# Reading a Minibinder Interface on YdeE

A tryptophan on a helix gives this target site its character: a broad, flat aromatic surface where a binder can lay greasy side chains. The target is YdeE, a putative transcriptional regulator, and the binder is a 90-residue helical minibinder. Every structure and every outcome described here is computed; none has been measured in an experiment.

Target sequence: MTIQQHSGFYVVGVAARTDNTAERNGKGKIGEIWHRLLRDNLAAKIPNKLGIDLIAVYTDYEKDHSGQYTYLLGLPVSSIHNVPAKFVAKHIPGGRYAVVTSNRGPVTKVVPETWQRIWSMSVAELGGTRSFRADYEVYDQRSADPEKAQIEVYVGLR

Starting binder sequence: SGEAFALHLVLNGGSEEAKEYLKRVFRRKLEKNPETKRKLESGRLTSEDIIKFKEDSARRAGKSDEIIRSYEKMSPAVLEMIFRILEEIR

Here is the predicted structure of the unmutated complex.
């Protein structure tokens, strides 16, 4: 686990409002978001892309991790100019982030396990107090085989 | 889903690791779809067959009706990629 500071940037993609209870009980939106973005290579239609790595953004928190939030799956972009209306843009604020790397394994196991680790960390262990402005997951070549995946979680700090 | 992300990586980045994963998945799914497997082996697979293959696999996995219906809207680029991966399995 490391602390990084970076400038703000935008992610453009598809989004839905959800919460962790709905996601656990089969009424979630995250799976459908992945299919919407990728079913027709919709990600290819996002303008101004900085690469092909997918960013899953958690933002617009009602309160903390136990409340509602907006989930957006998309690509980082250099500009939100000319973004088609079917896409949503979200700003990742500049600032400090705790970077928590998952174990390597099935993506359906290692991603939730990584969040459980984050939730169990003290302020000292995490390196700061969570801001709950934006958190994000990075899906790159390390997750090309979903049975042997590894992702990085960026947790926004105050 | 992991399959959808792997397709994204192959389509947009040419990832060999993602393609090998997709071959493993498609081999398993073909064993549960003998008609599609026979058409692939005989070189008679069409775009409509690929759509049906994806729909049948999703239905078998318990996916929502919305997801299953979305395969009717697959673009030629996605269909072509799936076709090429299936041809490599043949």
């Amino acid at each position: 686990m490391t602390i990084q500071q970076h400038s703000g940037f935008y992610v453009v993609g598809v989004a839905a409002r959800t919460d962790n209870t709905a996601e656990r009980n089969g009424k979630g939106k995250i799976g459908e978001i992945w299919h919407r973005l990728l079913r027709d290579n919709l990600a290819a239609k996002i303008p101004n892309k900085l690469g092909i790595d997918l960013i899953a953004v958690y933002t617009d928190y009602e309160k903390d991790h136990s409340g509602q939030y907006t989930y957006l799956l998309g690509l980082p972009v250099s500009s939100i100019h000319n973004v088609p209306a079917k896409f949503v843009a979200k700003h990742i604020p500049g600032g400090r982030y705790a970077v928590v790397t998952s174990n390597r394994g099935p993506v359906t196991k290692v991603v939730p396990e990584t969040w459980q680790r984050i939730w169990s960390m003290s302020v000292a262990e995490l390196g700061g107090t969570r801001s709950f402005r934006a958190d994000y997951e990075v899906y790159d070549q390390r997750s090309a085989d979903p049975e042997k995946a590894q992702i990085e979680v960026y947790v926004g700090l105050r | 889903s992991g399959e959808a992300f792997a397709l994204h990586l192959v389509l947009n980045g040419g990832s060999e690791e993602a393609k090998e994963y997709l071959k493993r998945v498609f081999r398993r799914k073909l064993e549960k779809n003998p008609e599609t497997k026979r058409k692939l082996e005989s070189g008679r697979l069409t775009s409509e067959d690929i759509i049906k293959f994806k729909e049948d696999s999703a239905r078998r996995a318990g996916k929502s009706d919305e997801i299953i219906r979305s395969y009717e809207k697959m673009s030629p680029a996605v269909l072509e990629m799936i076709f090429r991966i299936l041809e490599e399995i043949r």

The tryptophan is W34 of the target. Around it lie the target's L38, I52, L54 and Y139, a largely nonpolar patch. To one side are H35, R39, D40 and N41, which are more polar. To the other is a loop carrying A144, D145, P146 and E147, with two acidic residues.

In the starting model, binder helix 1 covers the nonpolar patch, with F5 on W34. Helix 2 faces the acidic loop, and helix 5 and the start of helix 6 lie near H35, R39 and D40. Each trial below is compared with the best design so far.

## Trial 1: A4->L + H8->Y

Both substitutions sit on helix 1, facing the nonpolar patch. On this prediction, A4->L + H8->Y would make binding stronger. A4 touches only the target's L38, while L4 reaches H35, L38 and R39. H8 packs on L38 and L54; Y8 keeps both and adds A43 and I52, and its side chain still hydrogen-bonds to the backbone of I52. A likely reason is that larger, less polar side chains cover more of a greasy surface. The two changes come together, so neither can claim the gain alone. Both are carried forward.

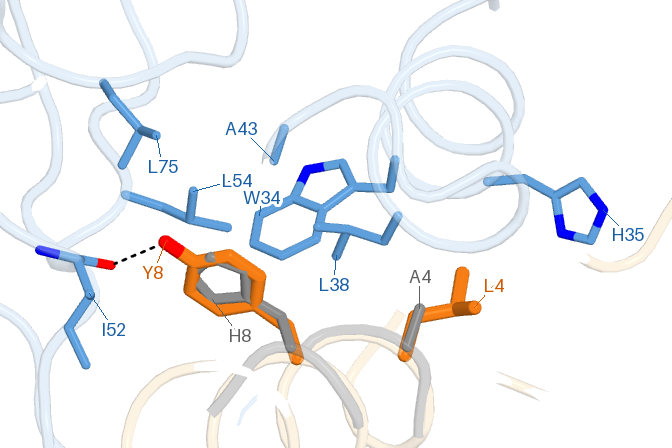
Close-up of A4->L and H8->Y, old side chains gray and new ones orange, with the target's W34, H35, L38, A43, I52, L54 and L75 in blue. In every panel, a dashed line is a polar contact in that particular model; the text counts only contacts that most of the models share.

## Trial 2: K23->L

K23 is on helix 2, and here leucine replaces its charged side chain. The K23->L variant is set against the best design so far, and its predicted binding is indistinguishable. Neither lysine nor leucine has a steady contact with the target, which probably explains the flat result. Small shifts appear elsewhere, including a lost hydrogen bond from the binder's S70 to the target's H35, with no visible cost. The substitution is not kept.

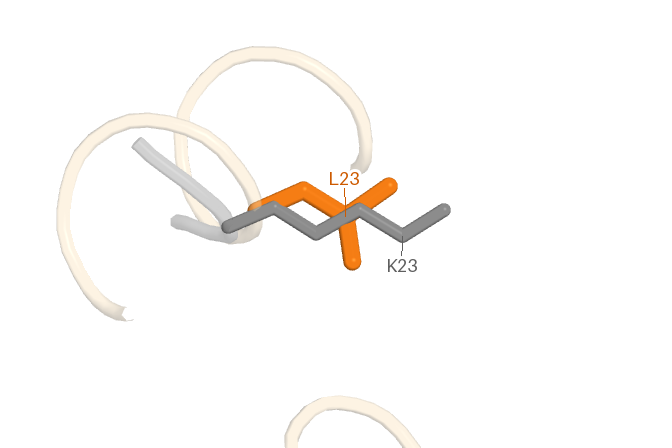
Close-up of K23->L, old side chain gray and new one orange, with no target residue close enough to be drawn.

## Trial 3: M74->F

M74 lies in the loop before helix 6, near the target's R39. Carrying M74->F, the binder is predicted to attach to the target with equal firmness. Methionine only grazes R39, whereas F74 packs against it, and the neighboring K73 and S75 gain contacts too. The extra contact brings no predicted benefit, perhaps because it adds little at the rim of the interface. M74 stays.

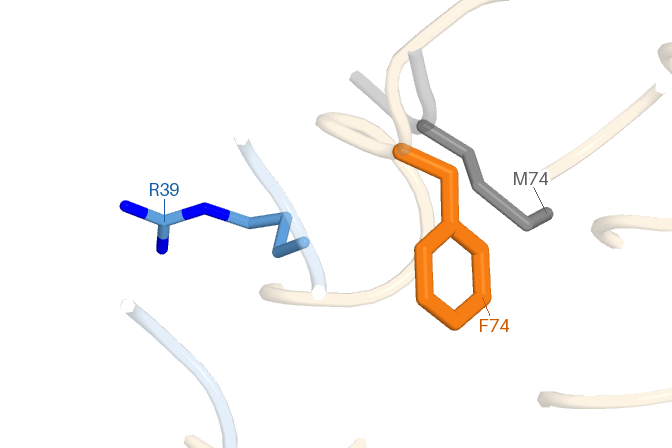
Close-up of M74->F, old side chain gray and new one orange, with the target's R39 in blue.

## Trial 4: K37->Q + M74->F

The same phenylalanine returns, now with a glutamine on helix 3. The modeled complex suggests that K37->Q + M74->F, versus the best design so far, does not change binding to the target. F74 again packs on R39. Position 37 has no steady target contact with either side chain, so removing its positive charge should matter little at the interface. Neither substitution is carried forward.

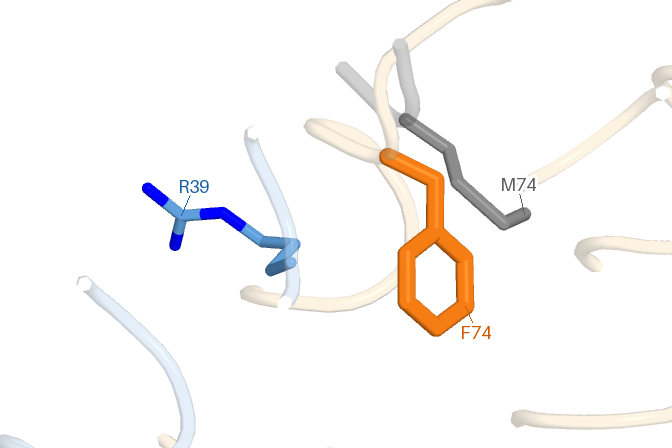
Close-up of M74->F, old side chain gray and new one orange, with the target's R39 in blue.

## Trial 5: L9->F + A18->S

L9 on helix 1 and A18 on helix 2 both pack on the target's A144. Once the L9->F + A18->S variant is considered, binding is expected to decrease relative to the best design so far. F9 leaves A144 for I52 and D140. S18 swaps its packing for a side-chain hydrogen bond to the backbone of A144. Meanwhile, the binder's F5 loses D140 and picks up P146. One plausible reading is that the larger ring at position 9 disturbs a close fit, but the pair cannot be separated. L9 and A18 remain.

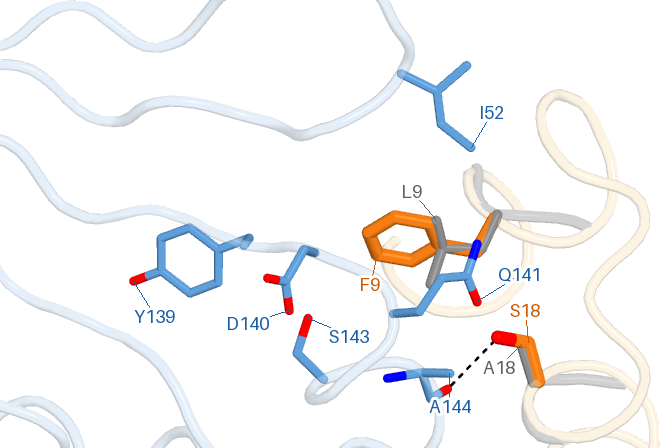
Close-up of L9->F and A18->S, old side chains gray and new ones orange, with the target's I52, Y139, D140, Q141, S143 and A144 in blue.

## Trial 6: G2->Y + L11->N

These substitutions lie toward opposite ends of helix 1. On this prediction, G2->Y + L11->N would make binding weaker. Y2 gains real contact, packing on the target's V107, T108 and P146, where glycine hardly reaches. N11 mostly loses the packing that L11 has on N41, and F5 no longer touches D140. The new tyrosine contacts evidently do not offset whatever is lost, but the model does not show which change is responsible. Both are dropped.

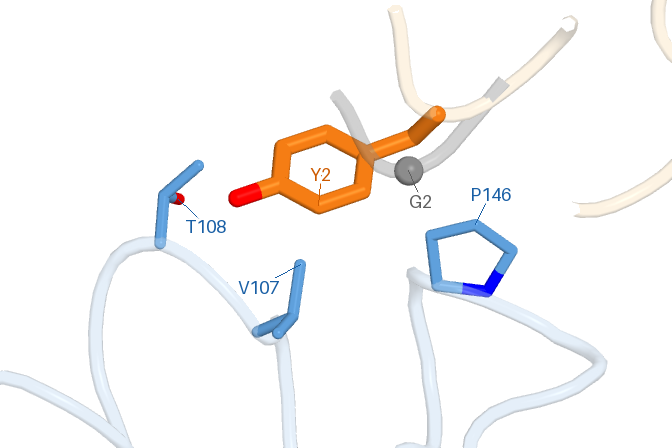
Close-up of G2->Y, old side chain gray and new one orange, with the target's V107, T108 and P146 in blue.

## Trial 7: F5->V + N12->V

F5 sits at the center of the helix 1 contact, and N12 lies farther along the same helix. The F5->V + N12->V variant is set against the best design so far, and its predicted binding is far inferior. F5 packs on the target's W34, L54, Y139, D140 and S143; V5 keeps only W34. V12 gains packing on I52, where N12 has only a light touch. The loss of a large aromatic ring at position 5 is the likeliest reason, though N12->V could contribute. F5 and N12 stay.

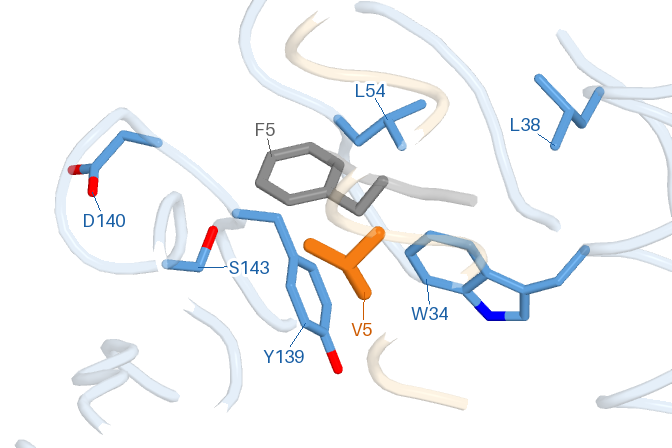
Close-up of F5->V, old side chain gray and new one orange, with the target's W34, L38, L54, Y139, D140 and S143 in blue.

## Trial 8: E72->G

E72 is on helix 5, and glycine removes its side chain entirely. Carrying E72->G, the binder is predicted to attach with equal firmness. Neither residue has a steady target contact. Nearby, S70 loses its hydrogen bond to the target's H35 and Y71 loses its packing there, while M74 settles on R39. These shifts appear to be tolerated. E72 is retained.

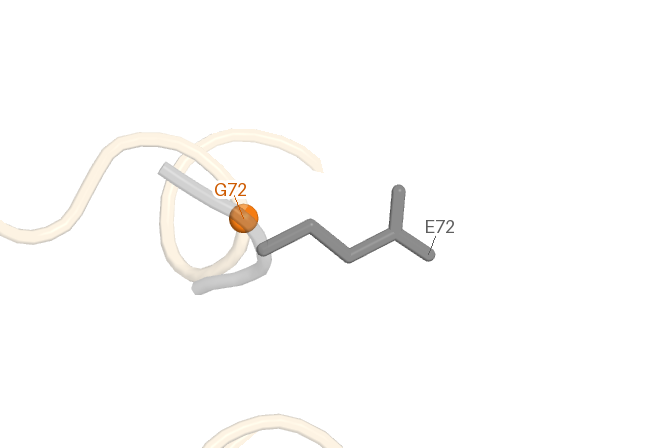
Close-up of E72->G, old side chain gray and new one orange, with no target residue close enough to be drawn.

## Trial 9: L4->Y

This trial revisits position 4, where leucine arrived in trial 1. The modeled complex suggests that L4->Y, versus the best design so far, does not change binding to the target. Y4 still packs on the target's H35 and L38 but gives up R39. Both side chains are large and can cover nonpolar surface, which may be why they are interchangeable here. Leucine remains.

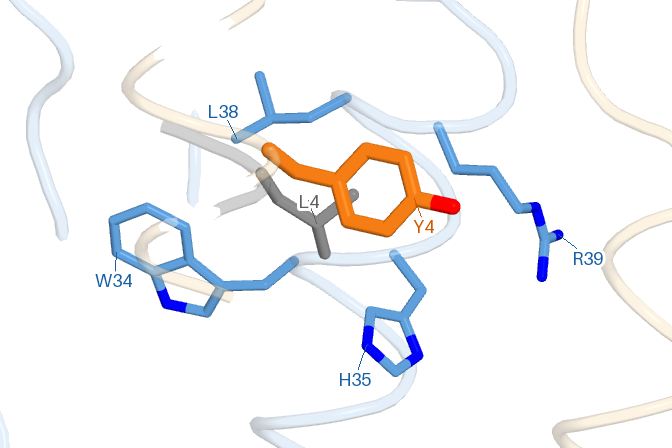
Close-up of L4->Y, old side chain gray and new one orange, with the target's W34, H35, L38 and R39 in blue.

## Trial 10: I67->Q

I67 is on helix 5, beside the target's H35. Once the I67->Q variant is considered, binding is expected to stay level with the best design so far. Isoleucine makes only light contact with H35, and glutamine makes none that is steady, so there is little to lose. Y8 also drops A43, and S70 drops its contacts with H35 and R39, again without a predicted penalty. I67 is kept.

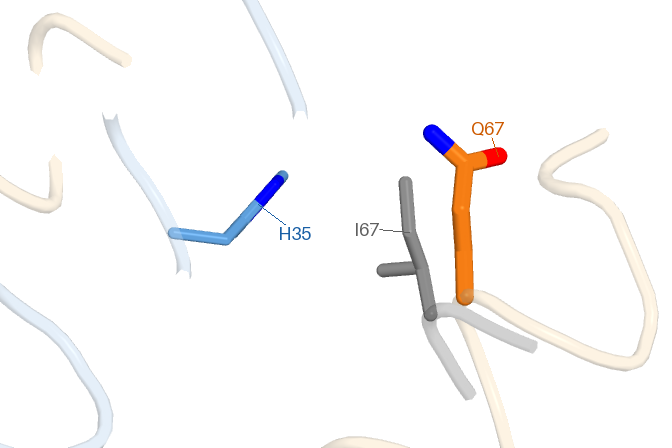
Close-up of I67->Q, old side chain gray and new one orange, with the target's H35 in blue.

## Trial 11: Y21->H

Y21 is on helix 2, against the acidic loop. On this prediction, Y21->H would make binding weaker. Y21 packs on the target's D145, P146 and E147; H21 keeps the first two and loses E147. The binder's R24 also loses its salt bridge with E147, though R24 itself is unchanged. Histidine's smaller ring probably covers less of this loop. Y21 stays.

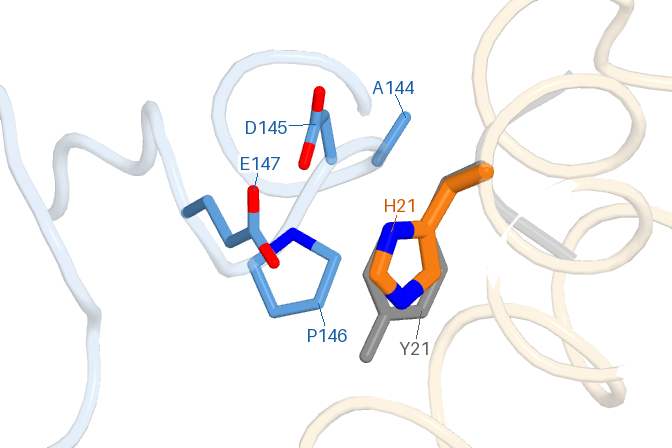
Close-up of Y21->H, old side chain gray and new one orange, with the target's A144, D145, P146 and E147 in blue.

## Trial 12: L11->I + S75->A

L11 is on helix 1, and S75 is in the loop before helix 6. The L11->I + S75->A variant is set against the best design so far, and its predicted binding is indistinguishable. I11 loses the packing that L11 has on the target's N41. A75 packs on D40 and N41 and forms a backbone-to-backbone hydrogen bond with R39, where S75 only brushes D40. Those changes may balance, or neither may matter much. Neither is carried forward.

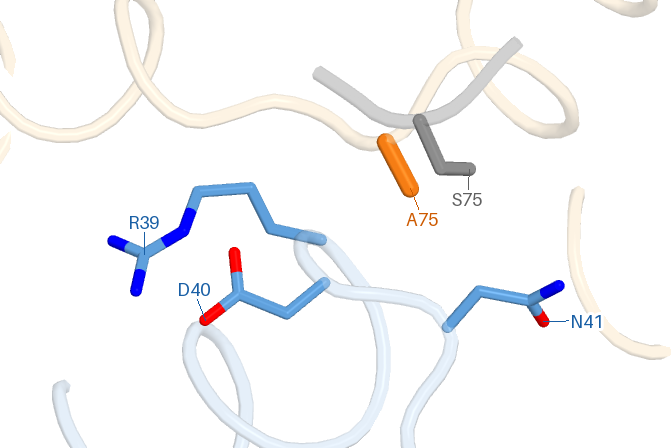
Close-up of S75->A, old side chain gray and new one orange, with the target's R39, D40 and N41 in blue.

## Trial 13: R24->I + R28->E

Both arginines are on helix 2 and face the target's acidic loop. Carrying R24->I + R28->E, the binder is predicted to attach less firmly. R24 forms salt bridges with D145 and E147, and R28 forms one with E147. Isoleucine and glutamate make no steady contact, and Y21 loses E147 as well. The simplest inference is charge: the positive partners for two acidic residues are gone. The trial does not show how much each arginine contributes. Both remain.

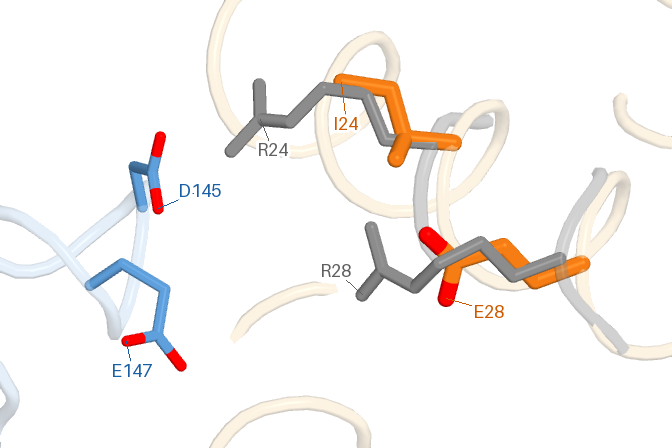
Close-up of R24->I and R28->E, old side chains gray and new ones orange, with the target's D145 and E147 in blue.

## Trial 14: F5->Y

This returns to position 5, now keeping an aromatic ring. The modeled complex suggests that F5->Y, versus the best design so far, does not change binding to the target. Y5 still packs on W34, L54, Y139 and S143, and its side chain hydrogen-bonds to the backbone of Y139 and D140. The ring's coverage is largely preserved, which probably matters more than the added polar contacts. F5 stays.

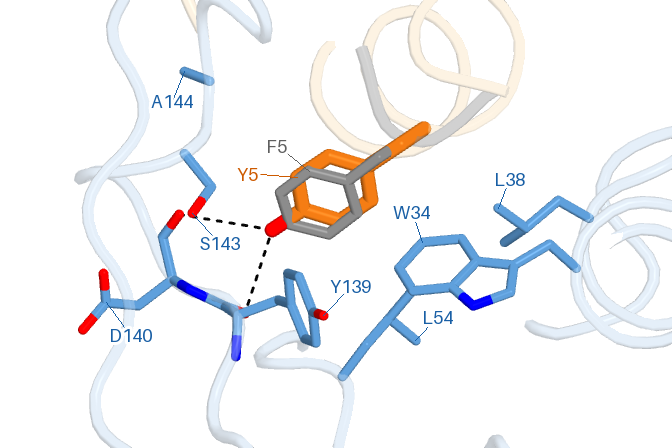
Close-up of F5->Y, old side chain gray and new one orange, with the target's W34, L38, L54, Y139, D140, S143 and A144 in blue.

## Trial 15: A18->Q + Y21->W

Both residues lie on helix 2, over A144 and the acidic loop. Once the A18->Q + Y21->W variant is considered, binding is expected to fall far below that of the best design so far. The model no longer places the binder reliably, so the new contacts cannot be read. Both side chains are larger than those they replace, and crowding is a reasonable suspicion, but the pair leaves the cause open. Neither is kept.

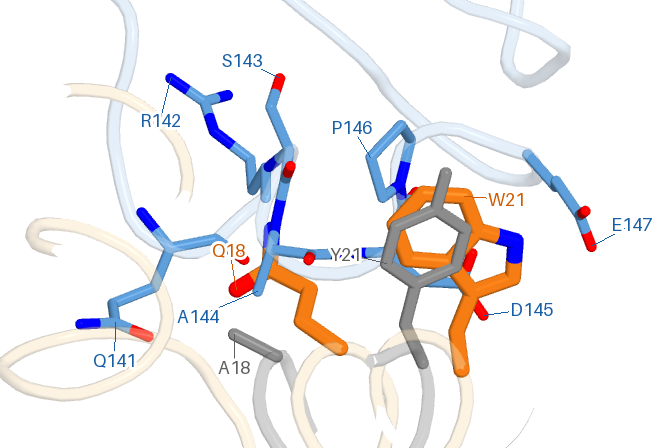
Close-up of A18->Q and Y21->W, the variant laid onto the earlier design's pose, old side chains gray and new ones orange, with the target's Q141, R142, S143, A144, D145, P146 and E147 in blue.

## Trial 16: S15->N

S15 is in the loop between helices 1 and 2. On this prediction, S15->N would make binding no different. S15 hydrogen-bonds to the target's Q141, whereas N15 only skims Q141 and A144. That single polar contact therefore seems dispensable in the model. S15 is retained.

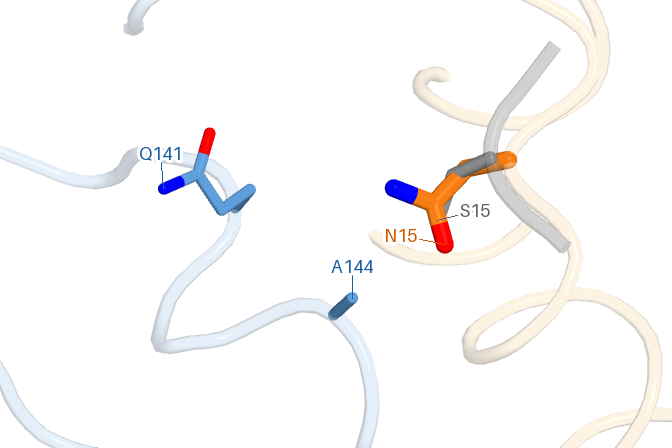
Close-up of S15->N, old side chain gray and new one orange, with the target's Q141 and A144 in blue.

## Trial 17: A18->N

Position 18 is now changed on its own. The A18->N variant is set against the best design so far, and its predicted binding is far inferior. A18 packs on the target's A144; with asparagine, the model again fails to settle on a dependable placement. Asparagine is bulkier and more polar than alanine, which may be a poor match for a small, nonpolar neighbor. A18 stays.

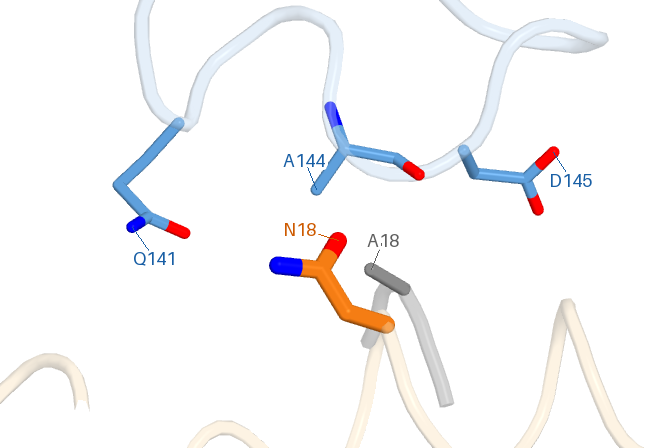
Close-up of A18->N, the variant laid onto the earlier design's pose, old side chain gray and new one orange, with the target's Q141, A144 and D145 in blue.

## Trial 18: M81->K

M81 is on helix 6, away from the target. Carrying M81->K, the binder is predicted to attach more firmly. Yet neither methionine nor lysine has a steady target contact, and no other contact change accounts for the gain. The interface leaves this result unexplained. The substitution is carried forward.

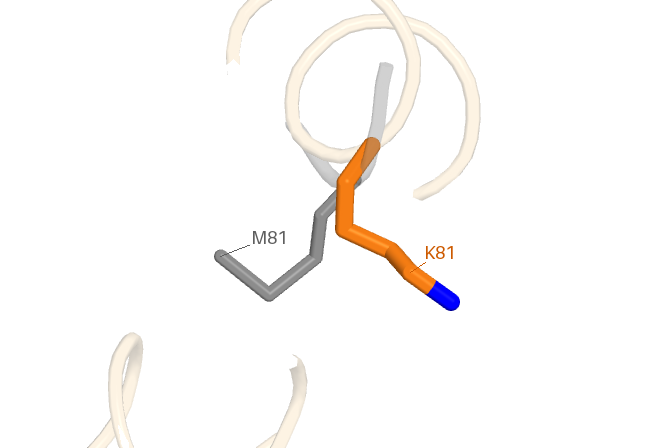
Close-up of M81->K, old side chain gray and new one orange, with no target residue close enough to be drawn.

## The final design

The overall best design carries A4->L, H8->Y and M81->K, and is predicted to bind better than the starting design.

Final binder sequence: SGELFALYLVLNGGSEEAKEYLKRVFRRKLEKNPETKRKLESGRLTSEDIIKFKEDSARRAGKSDEIIRSYEKMSPAVLEKIFRILEEIR

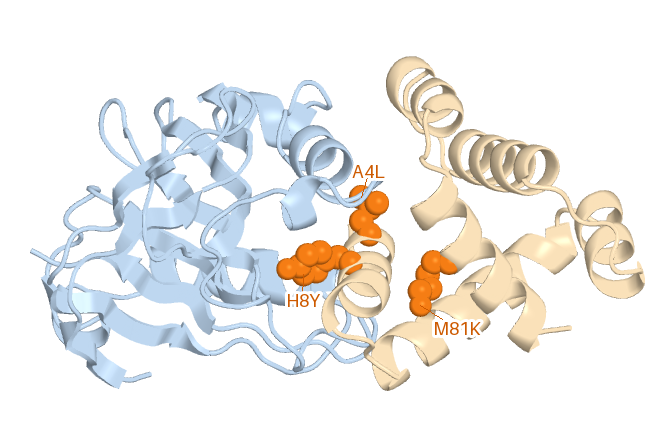
The whole final complex, target pale blue and binder pale orange, with the side chains that differ from the start shown as orange spheres.

## What this target wants from a binder

The predictions favor a large aromatic residue at position 5, over the target's W34, L54 and Y139. Phenylalanine and tyrosine perform alike, while valine appears in a pair that fares far worse. Beside it, position 4 accepts leucine or tyrosine, and tyrosine at position 8 suits the patch around L38, A43, I52 and L54, although its benefit was seen only together with A4->L.

On helix 2, the predictions favor a small alanine at position 18, against A144. Asparagine alone is highly damaging there, and the pairs containing serine or glutamine also lose ground. Tyrosine at 21 is preferred to histidine; tryptophan was tried only alongside A18->Q, so its own effect is unknown. Positive charge at 24 and 28 suits D145 and E147, and losing both arginines together is unfavorable.

The edge near H35 and R39 is more forgiving. Substitutions at 67 and 74 leave predicted binding level, and contacts from S70 and Y71 come and go without a clear penalty. More contact is not automatically better: F74 gains packing without a predicted benefit, and Y2 gains it within a weaker pair. The things to avoid are shrinking the ring at 5, adding polar bulk at 18, and stripping the positive charge that faces the acidic loop. M81->K is a reminder that a predicted gain can arise away from the interface, for reasons the contacts do not reveal.